Side-chain changes in a minibinder against an RNA 2',3'-cyclic phosphodiesterase

The target is RNA 2',3'-cyclic phosphodiesterase from an Ignavibacteriota bacterium.

Target sequence: MTNRLFIGLDLPESTIEYITNLRNEIYGSSNNIKWEGEDKLHITIKFLGDVGENLLELIKDRLENIELFQIEAELNGFNFFVKNNNPNILYIGLKENSDIKKLHSEIEDECELLGFTKEKRKFKPHLTLLRIRGKEDLNQLNKFNNLKIEHNFKISSFSLIKSELKPTGSEYTIIKSFKLI

Starting binder, the first parent sequence: LEELLKLSAEELAAELRSMDSGIVYDAFDELAKRGQPDKVEAAHDYLVENAPGAYLDMYFEVYQEVMEKAAQ

Modelled complex:
Amino acid sequence: MTNRLFIGLDLPESTIEYITNLRNEIYGSSNNIKWEGEDKLHITIKFLGDVGENLLELIKDRLENIELFQIEAELNGFNFFVKNNNPNILYIGLKENSDIKKLHSEIEDECELLGFTKEKRKFKPHLTLLRIRGKEDLNQLNKFNNLKIEHNFKISSFSLIKSELKPTGSEYTIIKSFKLI
Amino acid sequence: LEELLKLSAEELAAELRSMDSGIVYDAFDELAKRGQPDKVEAAHDYLVENAPGAYLDMYFEVYQEVMEKAAQ
Repeated sequence: MTNRLFIGLDLPESTIEYITNLRNEIYGSSNNIKWEGEDKLHITIKFLGDVGENLLELIKDRLENIELFQIEAELNGFNFFVKNNNPNILYIGLKENSDIKKLHSEIEDECELLGFTKEKRKFKPHLTLLRIRGKEDLNQLNKFNNLKIEHNFKISSFSLIKSELKPTGSEYTIIKSFKLI
Repeated sequence: LEELLKLSAEELAAELRSMDSGIVYDAFDELAKRGQPDKVEAAHDYLVENAPGAYLDMYFEVYQEVMEKAAQ
């Protein structure tokens, strides 16, 4: 039996509430928009893919070795990923942070010891808010551009998460959380 | 990395379907460099249909970077 796994940064509930309240305020009265559910809001550090039970236990053991302090982080702002020059994903990012980079690097190193290929691209932590389907109001989406956001928060843990793809979308289950000091 | 360069276009497409985040950029970039648009689109369609949201978020960033680079 295999589990589809990823490692995510844990955000405080207050920050999730801040983000969801702000996005609703910016977009306005919601009709014809399907936001990512609050239970699906996450920042992916590394997607591990399909993992057998034995390797799952080794991953837990490797991740326990990470001993880093809690991270003081800041939201950066909203942005879009594009496909063929059209907005595809609305997301919110984090300001550049050397402690987040160090955590990402240590996670990549620990996973590499177990045979997972190390990511070479610069880590760009982001939280997906909307998968754009073409029915959205473009004038309302444009309101997300160039907004100044000031929100500081603490990252106190990261988690190993199981992903299951259902007809209704992805469902996530926390396998284990790893506290920062 | 250098091991990906040894793979056929079909093997590269299979690597994309494995959803290994550590190789997805290099494998996708190599397919694009080889001028394999049918395999690129087929792999894209497979991932959009079959990948979990956590993977797709990273995948769309990769797709954007590779396709912008290829269009240079």

All structures and binding effects here are computed, so experiments could tell a different story.

The first candidate combines p.Asp20Asn, p.Asp26Glu and p.Phe60Leu, and is predicted to bind about as well as the parent sequence. Binder Asp20 loses its faint contact with target Thr117, and Glu26 does not keep the salt bridge to target Lys120. In helix 5, Leu60 rests against target Phe81 as well as Ile89, which phenylalanine already reached. Gains and losses may cancel, and nothing is carried forward.

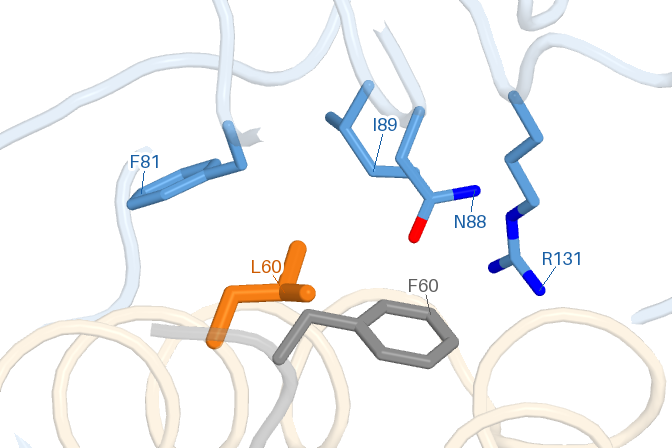
The p.Phe60Leu change near target Phe81, Asn88, Ile89 and Arg131, with the old side chain gray, the new one orange and target residues blue. Here and below, any dashes link polar atoms that lie close in one sampled model; the description keeps to bonds found in a majority of the models.

With p.Asp26Asn alone, the design is predicted to bind worse. Asp26, in binder helix 3, pairs with target Lys120, and a neutral amide cannot form that salt bridge. This may matter here, although the candidate has no reliable pose to inspect.

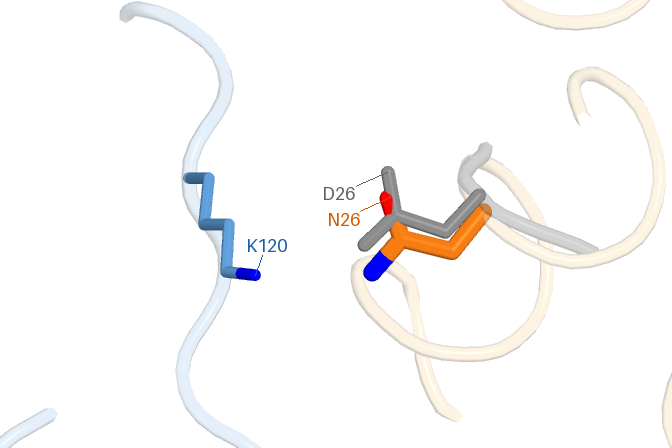
The p.Asp26Asn change laid onto the parent's pose, beside target Lys120.

Together, p.Leu56Met, p.Val62Asn and p.Glu65Ala give a candidate expected to bind worse. In the parent's helix 5, Leu56 grazes target Arg131, Val62 leans on target Arg121, and Glu65 forms a salt bridge with that same arginine. Removing both a nonpolar contact and a charge partner from Arg121 could be costly, but the placement is uncertain and no single change can be blamed.

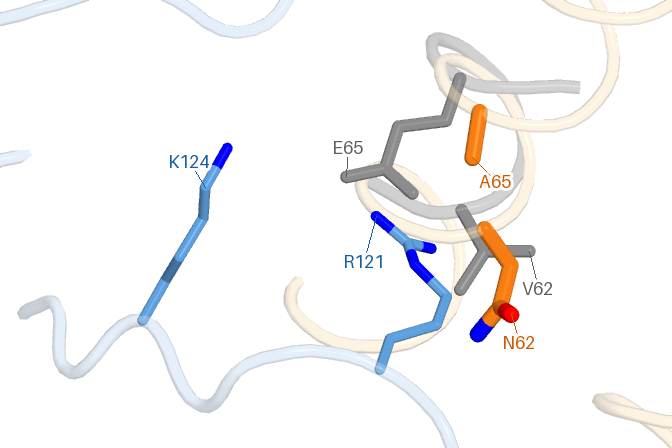
The p.Val62Asn and p.Glu65Ala changes with target Arg121 and Lys124.

The combination of p.Gly53Asp, p.Phe60His and p.Tyr63Phe is predicted to bind worse. Binder Gly53, in the loop before helix 5, hydrogen-bonds through its backbone to target Ser170, while Phe60 and Tyr63 lie against target Ile89 and Lys83. The candidate finds no convincing pose, so the effects of a charged loop residue and two altered rings cannot be separated.

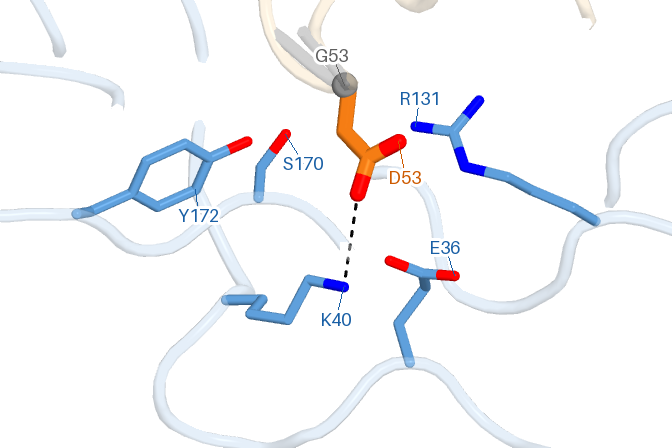
The p.Gly53Asp change among target Glu36, Lys40, Arg131, Ser170 and Tyr172.

Next is p.Ile23Glu, which is predicted to bind far better. Ile23 in helix 3 sits against target Thr117, whereas glutamate hardly reaches it, and the whole binder shifts. The backbones of binder Arg17 and Ser18 now hydrogen-bond to target Arg4 and Asp50, respectively, while binder Ser21 loses its bond to the backbone of target Phe47. The benefit probably comes from the new seating. This candidate becomes the parent sequence.

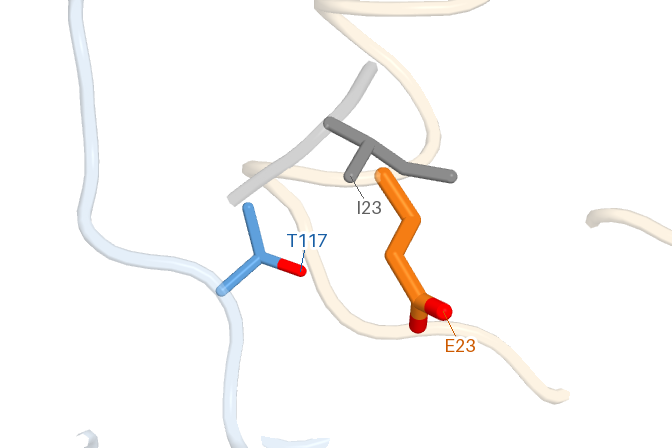
The p.Ile23Glu change beside target Thr117.

Adding p.Ser8Asp, p.Asp26Asn and p.Pro52Gly yields a design modelled to bind better. Binder position 8 stays clear of the target. Asn26 replaces the salt bridge to target Lys120 with a hydrogen bond and close packing. Pro52 lay against target Arg4 and Leu165, whereas the more flexible Gly52 makes a backbone hydrogen bond to target Ser170. Since p.Asp26Asn alone was unfavorable earlier, either the shifted pose accommodates it or its companions compensate. All three changes enter the parent sequence.

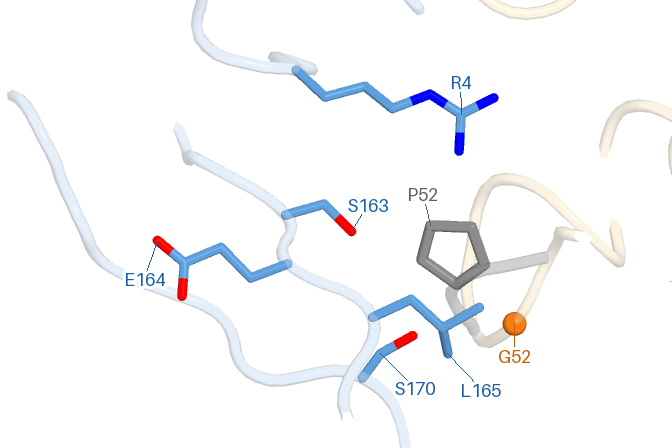
The p.Pro52Gly change with target Arg4, Ser163, Glu164, Leu165 and Ser170.

The p.Ala54Gln candidate is predicted to bind far worse. At the start of helix 5, Ala54 tucks against target Phe6, His42 and Phe47, and its backbone bonds to target Tyr172. No dependable pose emerges with glutamine, which is probably too long and polar for this snug, aromatic spot.

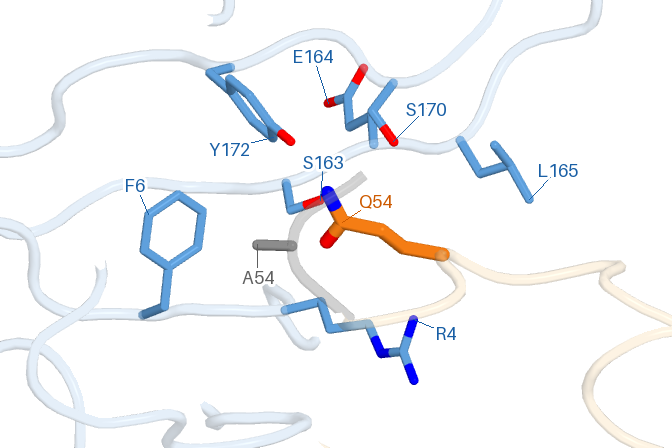
The p.Ala54Gln change laid onto the parent's pose, near target Arg4, Phe6, Leu165 and Tyr172.

With p.Gly53Ser, too, the design is expected to bind far worse. Serine keeps glycine's backbone bonds to target Arg131 and Ser170, but binder Tyr55 loses contact with target Leu5 and Ser163, and binder Arg17 no longer packs against target Arg4. The loop may need a backbone shape that glycine adopts most easily, so that adding a side chain disturbs its neighbors.

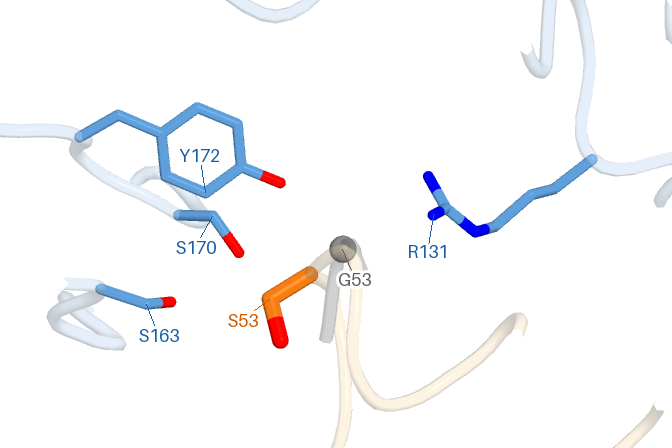
The p.Gly53Ser change with target Arg131, Ser163, Ser170 and Tyr172.

For p.Met58Gln, the prediction is far worse binding. Both side chains reach from helix 5 to target Phe47, though with glutamine, binder Tyr55 loses touch with target Leu5. A likely explanation is that methionine suits the aromatic surface, while an amide pays to shed water there.

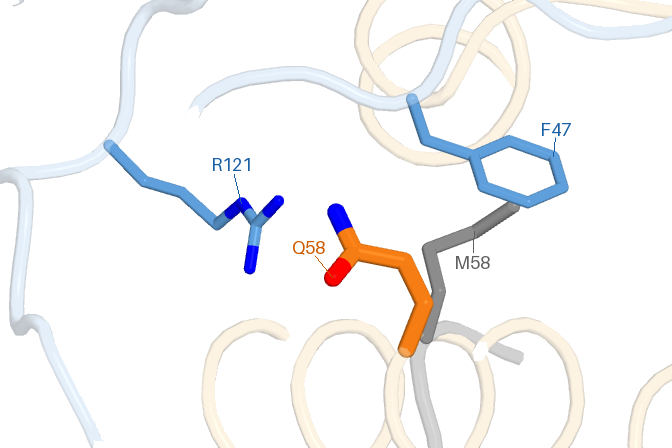
The p.Met58Gln change with target Phe47 and Arg121.

The p.Asn26Ser candidate is modelled to bind far worse. Binder Asn26 both hydrogen-bonds to target Lys120 and lies along it, while serine only brushes it. Serine is polar too, so the problem appears to be reach.

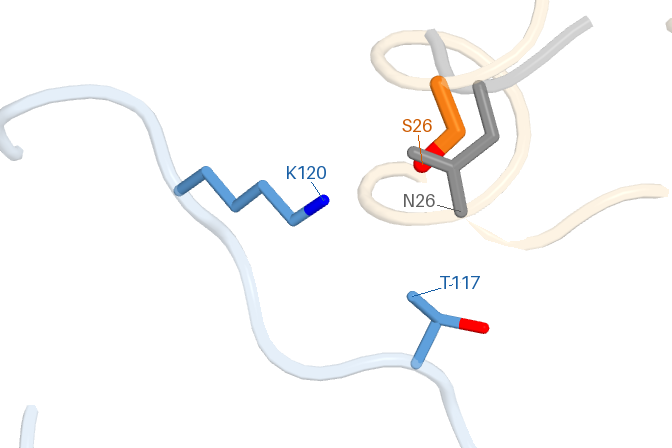
The p.Asn26Ser change near target Thr117 and Lys120.

With p.Phe60Tyr, the design is predicted to bind better. Binder Phe60 touches target Lys83, Asn88 and Ile89, but tyrosine keeps only Lys83, and binder Gly53 loses its bond to target Arg131. These contacts do not explain the gain, though a hydroxyl may suit a partly exposed position. The change joins the parent sequence.

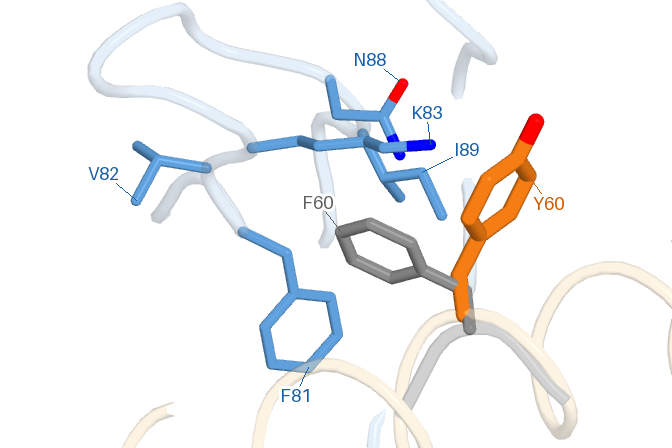
The p.Phe60Tyr change with target Phe81, Val82, Lys83, Asn88 and Ile89.

A candidate carrying p.Arg17Lys, p.Ala51Val and p.Gly53Ala is expected to bind far worse. In helix 2, Lys17 keeps the backbone bond to target Arg4 but loses arginine's packing against it. Val51, like alanine, only skims target Leu165. Ala53 still bonds to target Ser170, yet binder Ala54 comes away from target Phe6, His42 and Phe47. That fits the need for glycine suggested by p.Gly53Ser, although the other changes may contribute.

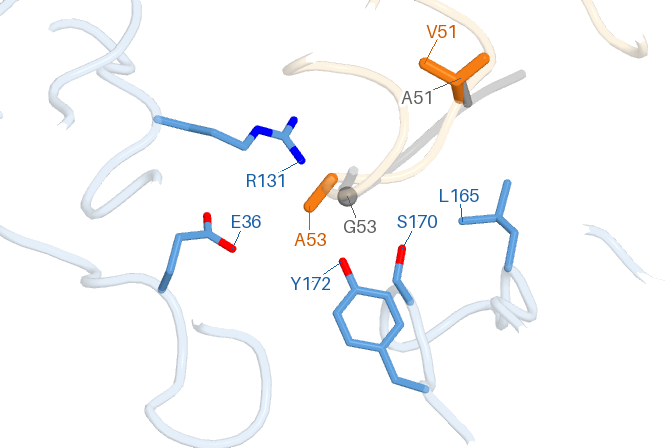
The p.Gly53Ala and p.Ala51Val changes with target Glu36, Arg131, Leu165, Ser170 and Tyr172.

The p.Glu23Met change leaves predicted binding about the same. Either side chain makes only glancing contact with target Thr117, and added hydrogen bonds from binder Asp20 to Thr117 and binder Gly53 to target Arg131 bring no clear benefit. The earlier gain at position 23 may therefore owe more to removing the branched isoleucine than to adding a charge. The parent keeps Glu23.

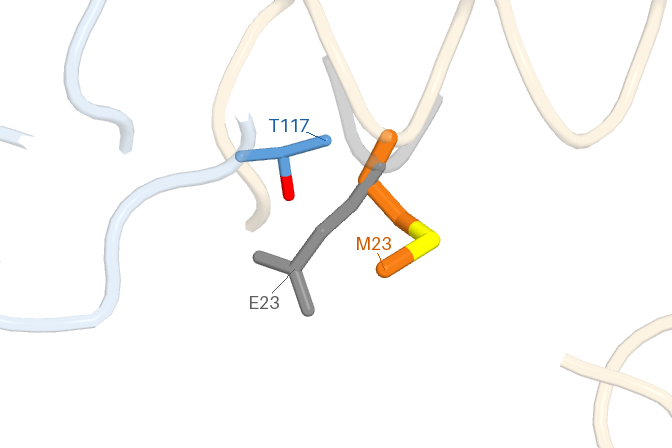
The p.Glu23Met change beside target Thr117.

With p.Ala14Gly, computed binding is essentially unchanged. Neither residue at this helix 2 position holds a contact with the target. Binder Tyr59 loses a hydrogen bond to target Arg4, apparently at little cost, and the parent stays as it is.

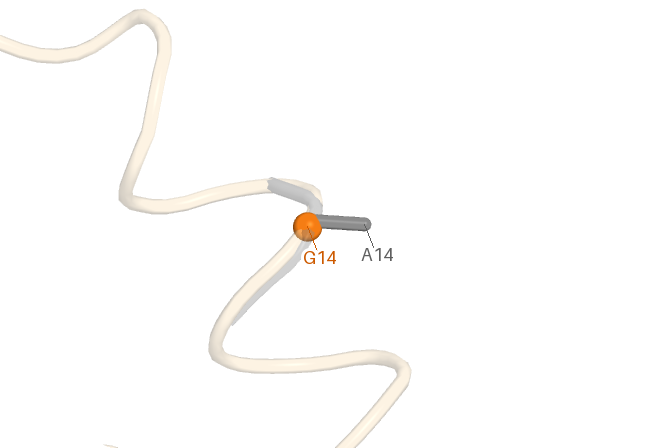
The p.Ala14Gly change, with no target residue close enough to draw.

The p.Glu10Lys candidate is predicted to bind much like the parent, which is retained. This part of helix 2 lies away from the target, which probably explains why reversing its charge matters so little.

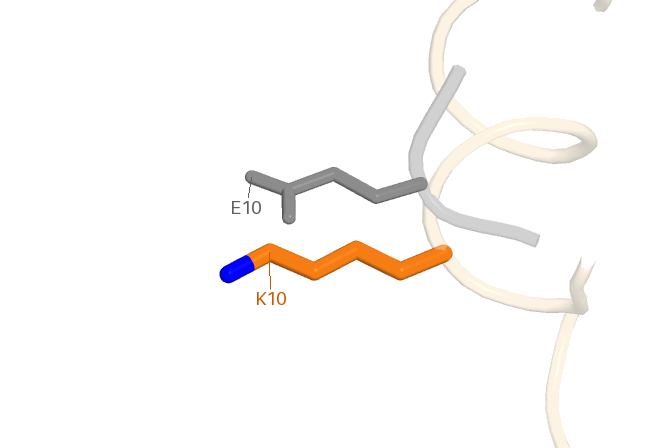
The p.Glu10Lys change, with no target residue within drawing range.

For p.Leu1Met, the prediction is again no real difference, and the change is not kept. The binder's first residue is off the interface in both forms. The bond from binder Tyr59 to target Arg4 disappears here too, suggesting that it is dispensable.

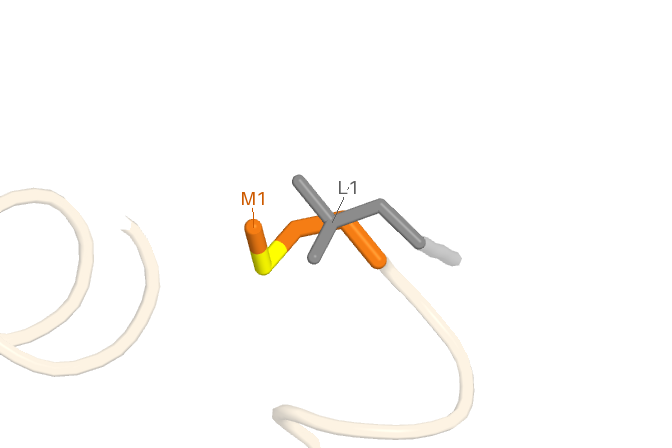
The p.Leu1Met change, with no nearby target residue to show.

Combining p.Met19Ile, p.Ser21Thr and p.Gly53Tyr gives a candidate predicted to bind far worse. Binder Ile19 makes only faint contacts, as methionine did. Thr21 stays on target Phe47 and gains a backbone bond to it, but loses serine's bond to target Glu119. Tyr53 finds new packing on target Glu36 and Arg131, while binder Ala54 leaves target His42 and Phe47, and binder Asn26 no longer lies along target Lys120. A side chain at 53 again seems to unseat the residues beside it, though it is not isolated here.

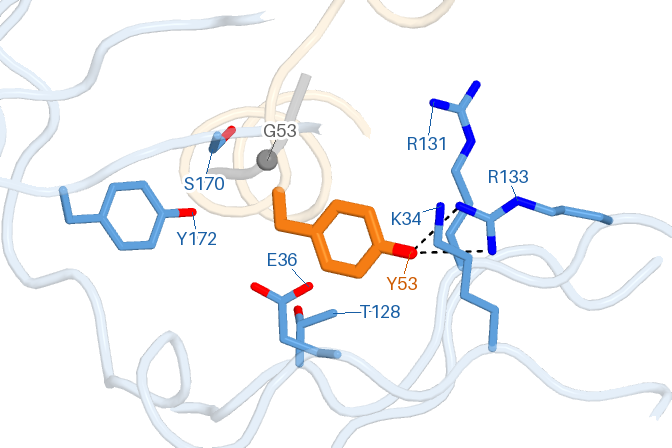
The p.Gly53Tyr change among target Lys34, Glu36, Arg131, Arg133, Ser170 and Tyr172.

The p.Glu65Trp candidate is modelled to bind far worse. Tryptophan rests on target Arg121, as glutamate does, but binder Asn26 and Tyr60 lose their packing on target Lys120 and Lys83, and binder Tyr59 loses its bond to target Arg4. A bulky neutral ring probably suits this basic patch less well than an acid, and may nudge helix 5 out of place.

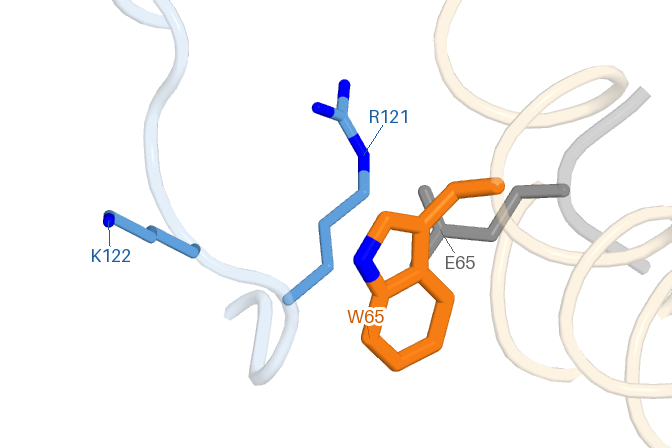
The p.Glu65Trp change with target Arg121 and Lys122.

The best design overall carries p.Ser8Asp, p.Ile23Glu, p.Asp26Asn, p.Pro52Gly and p.Phe60Tyr. It has a confidently modelled interface and is predicted to bind far better than the starting binder.

Final sequence: LEELLKLDAEELAAELRSMDSGEVYNAFDELAKRGQPDKVEAAHDYLVENAGGAYLDMYYEVYQEVMEKAAQ

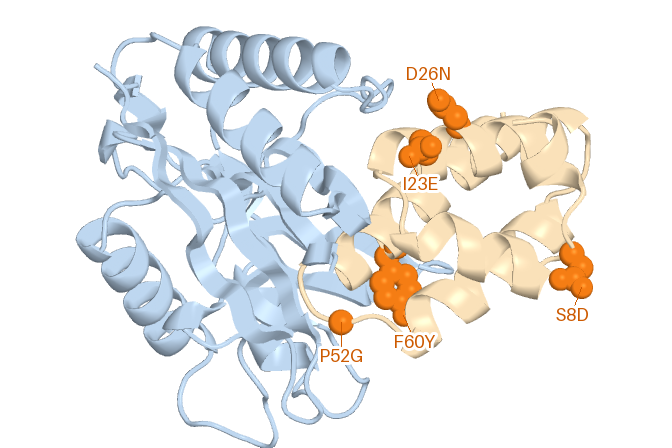
The whole final complex, with the target pale blue, the binder pale orange and side chains that differ from the start as orange spheres.

The predictions favor a binder that fits closely where its loop enters helix 5. That means glycine at 53, bonding to target Ser170, a small alanine at 54 against target Phe6, His42, Phe47 and Tyr172, and nonpolar methionine at 58 on Phe47. Binder Tyr55, lying across target Arg4, Leu5, Phe47 and Gly49, and binder Asp57, paired with target Thr128 and Arg131, also carry the modelled interface, though neither was varied. Gly52 is supported only in combination.

Around that core, the predictions favor asparagine at 26 for target Lys120 in the shifted pose, tyrosine at 60 for target Lys83, and glutamate at 65 for target Arg121. Position 23 accepts glutamate or methionine, and the backbones of binder residues 17 and 18 meet target Arg4 and Asp50. Binder positions 1, 10 and 14 appear tolerant. The choices to avoid, on these predictions, are a side chain at 53, a long polar one at 54, an amide at 58, a shorter residue at 26, a bulky ring at 65 and isoleucine at 23.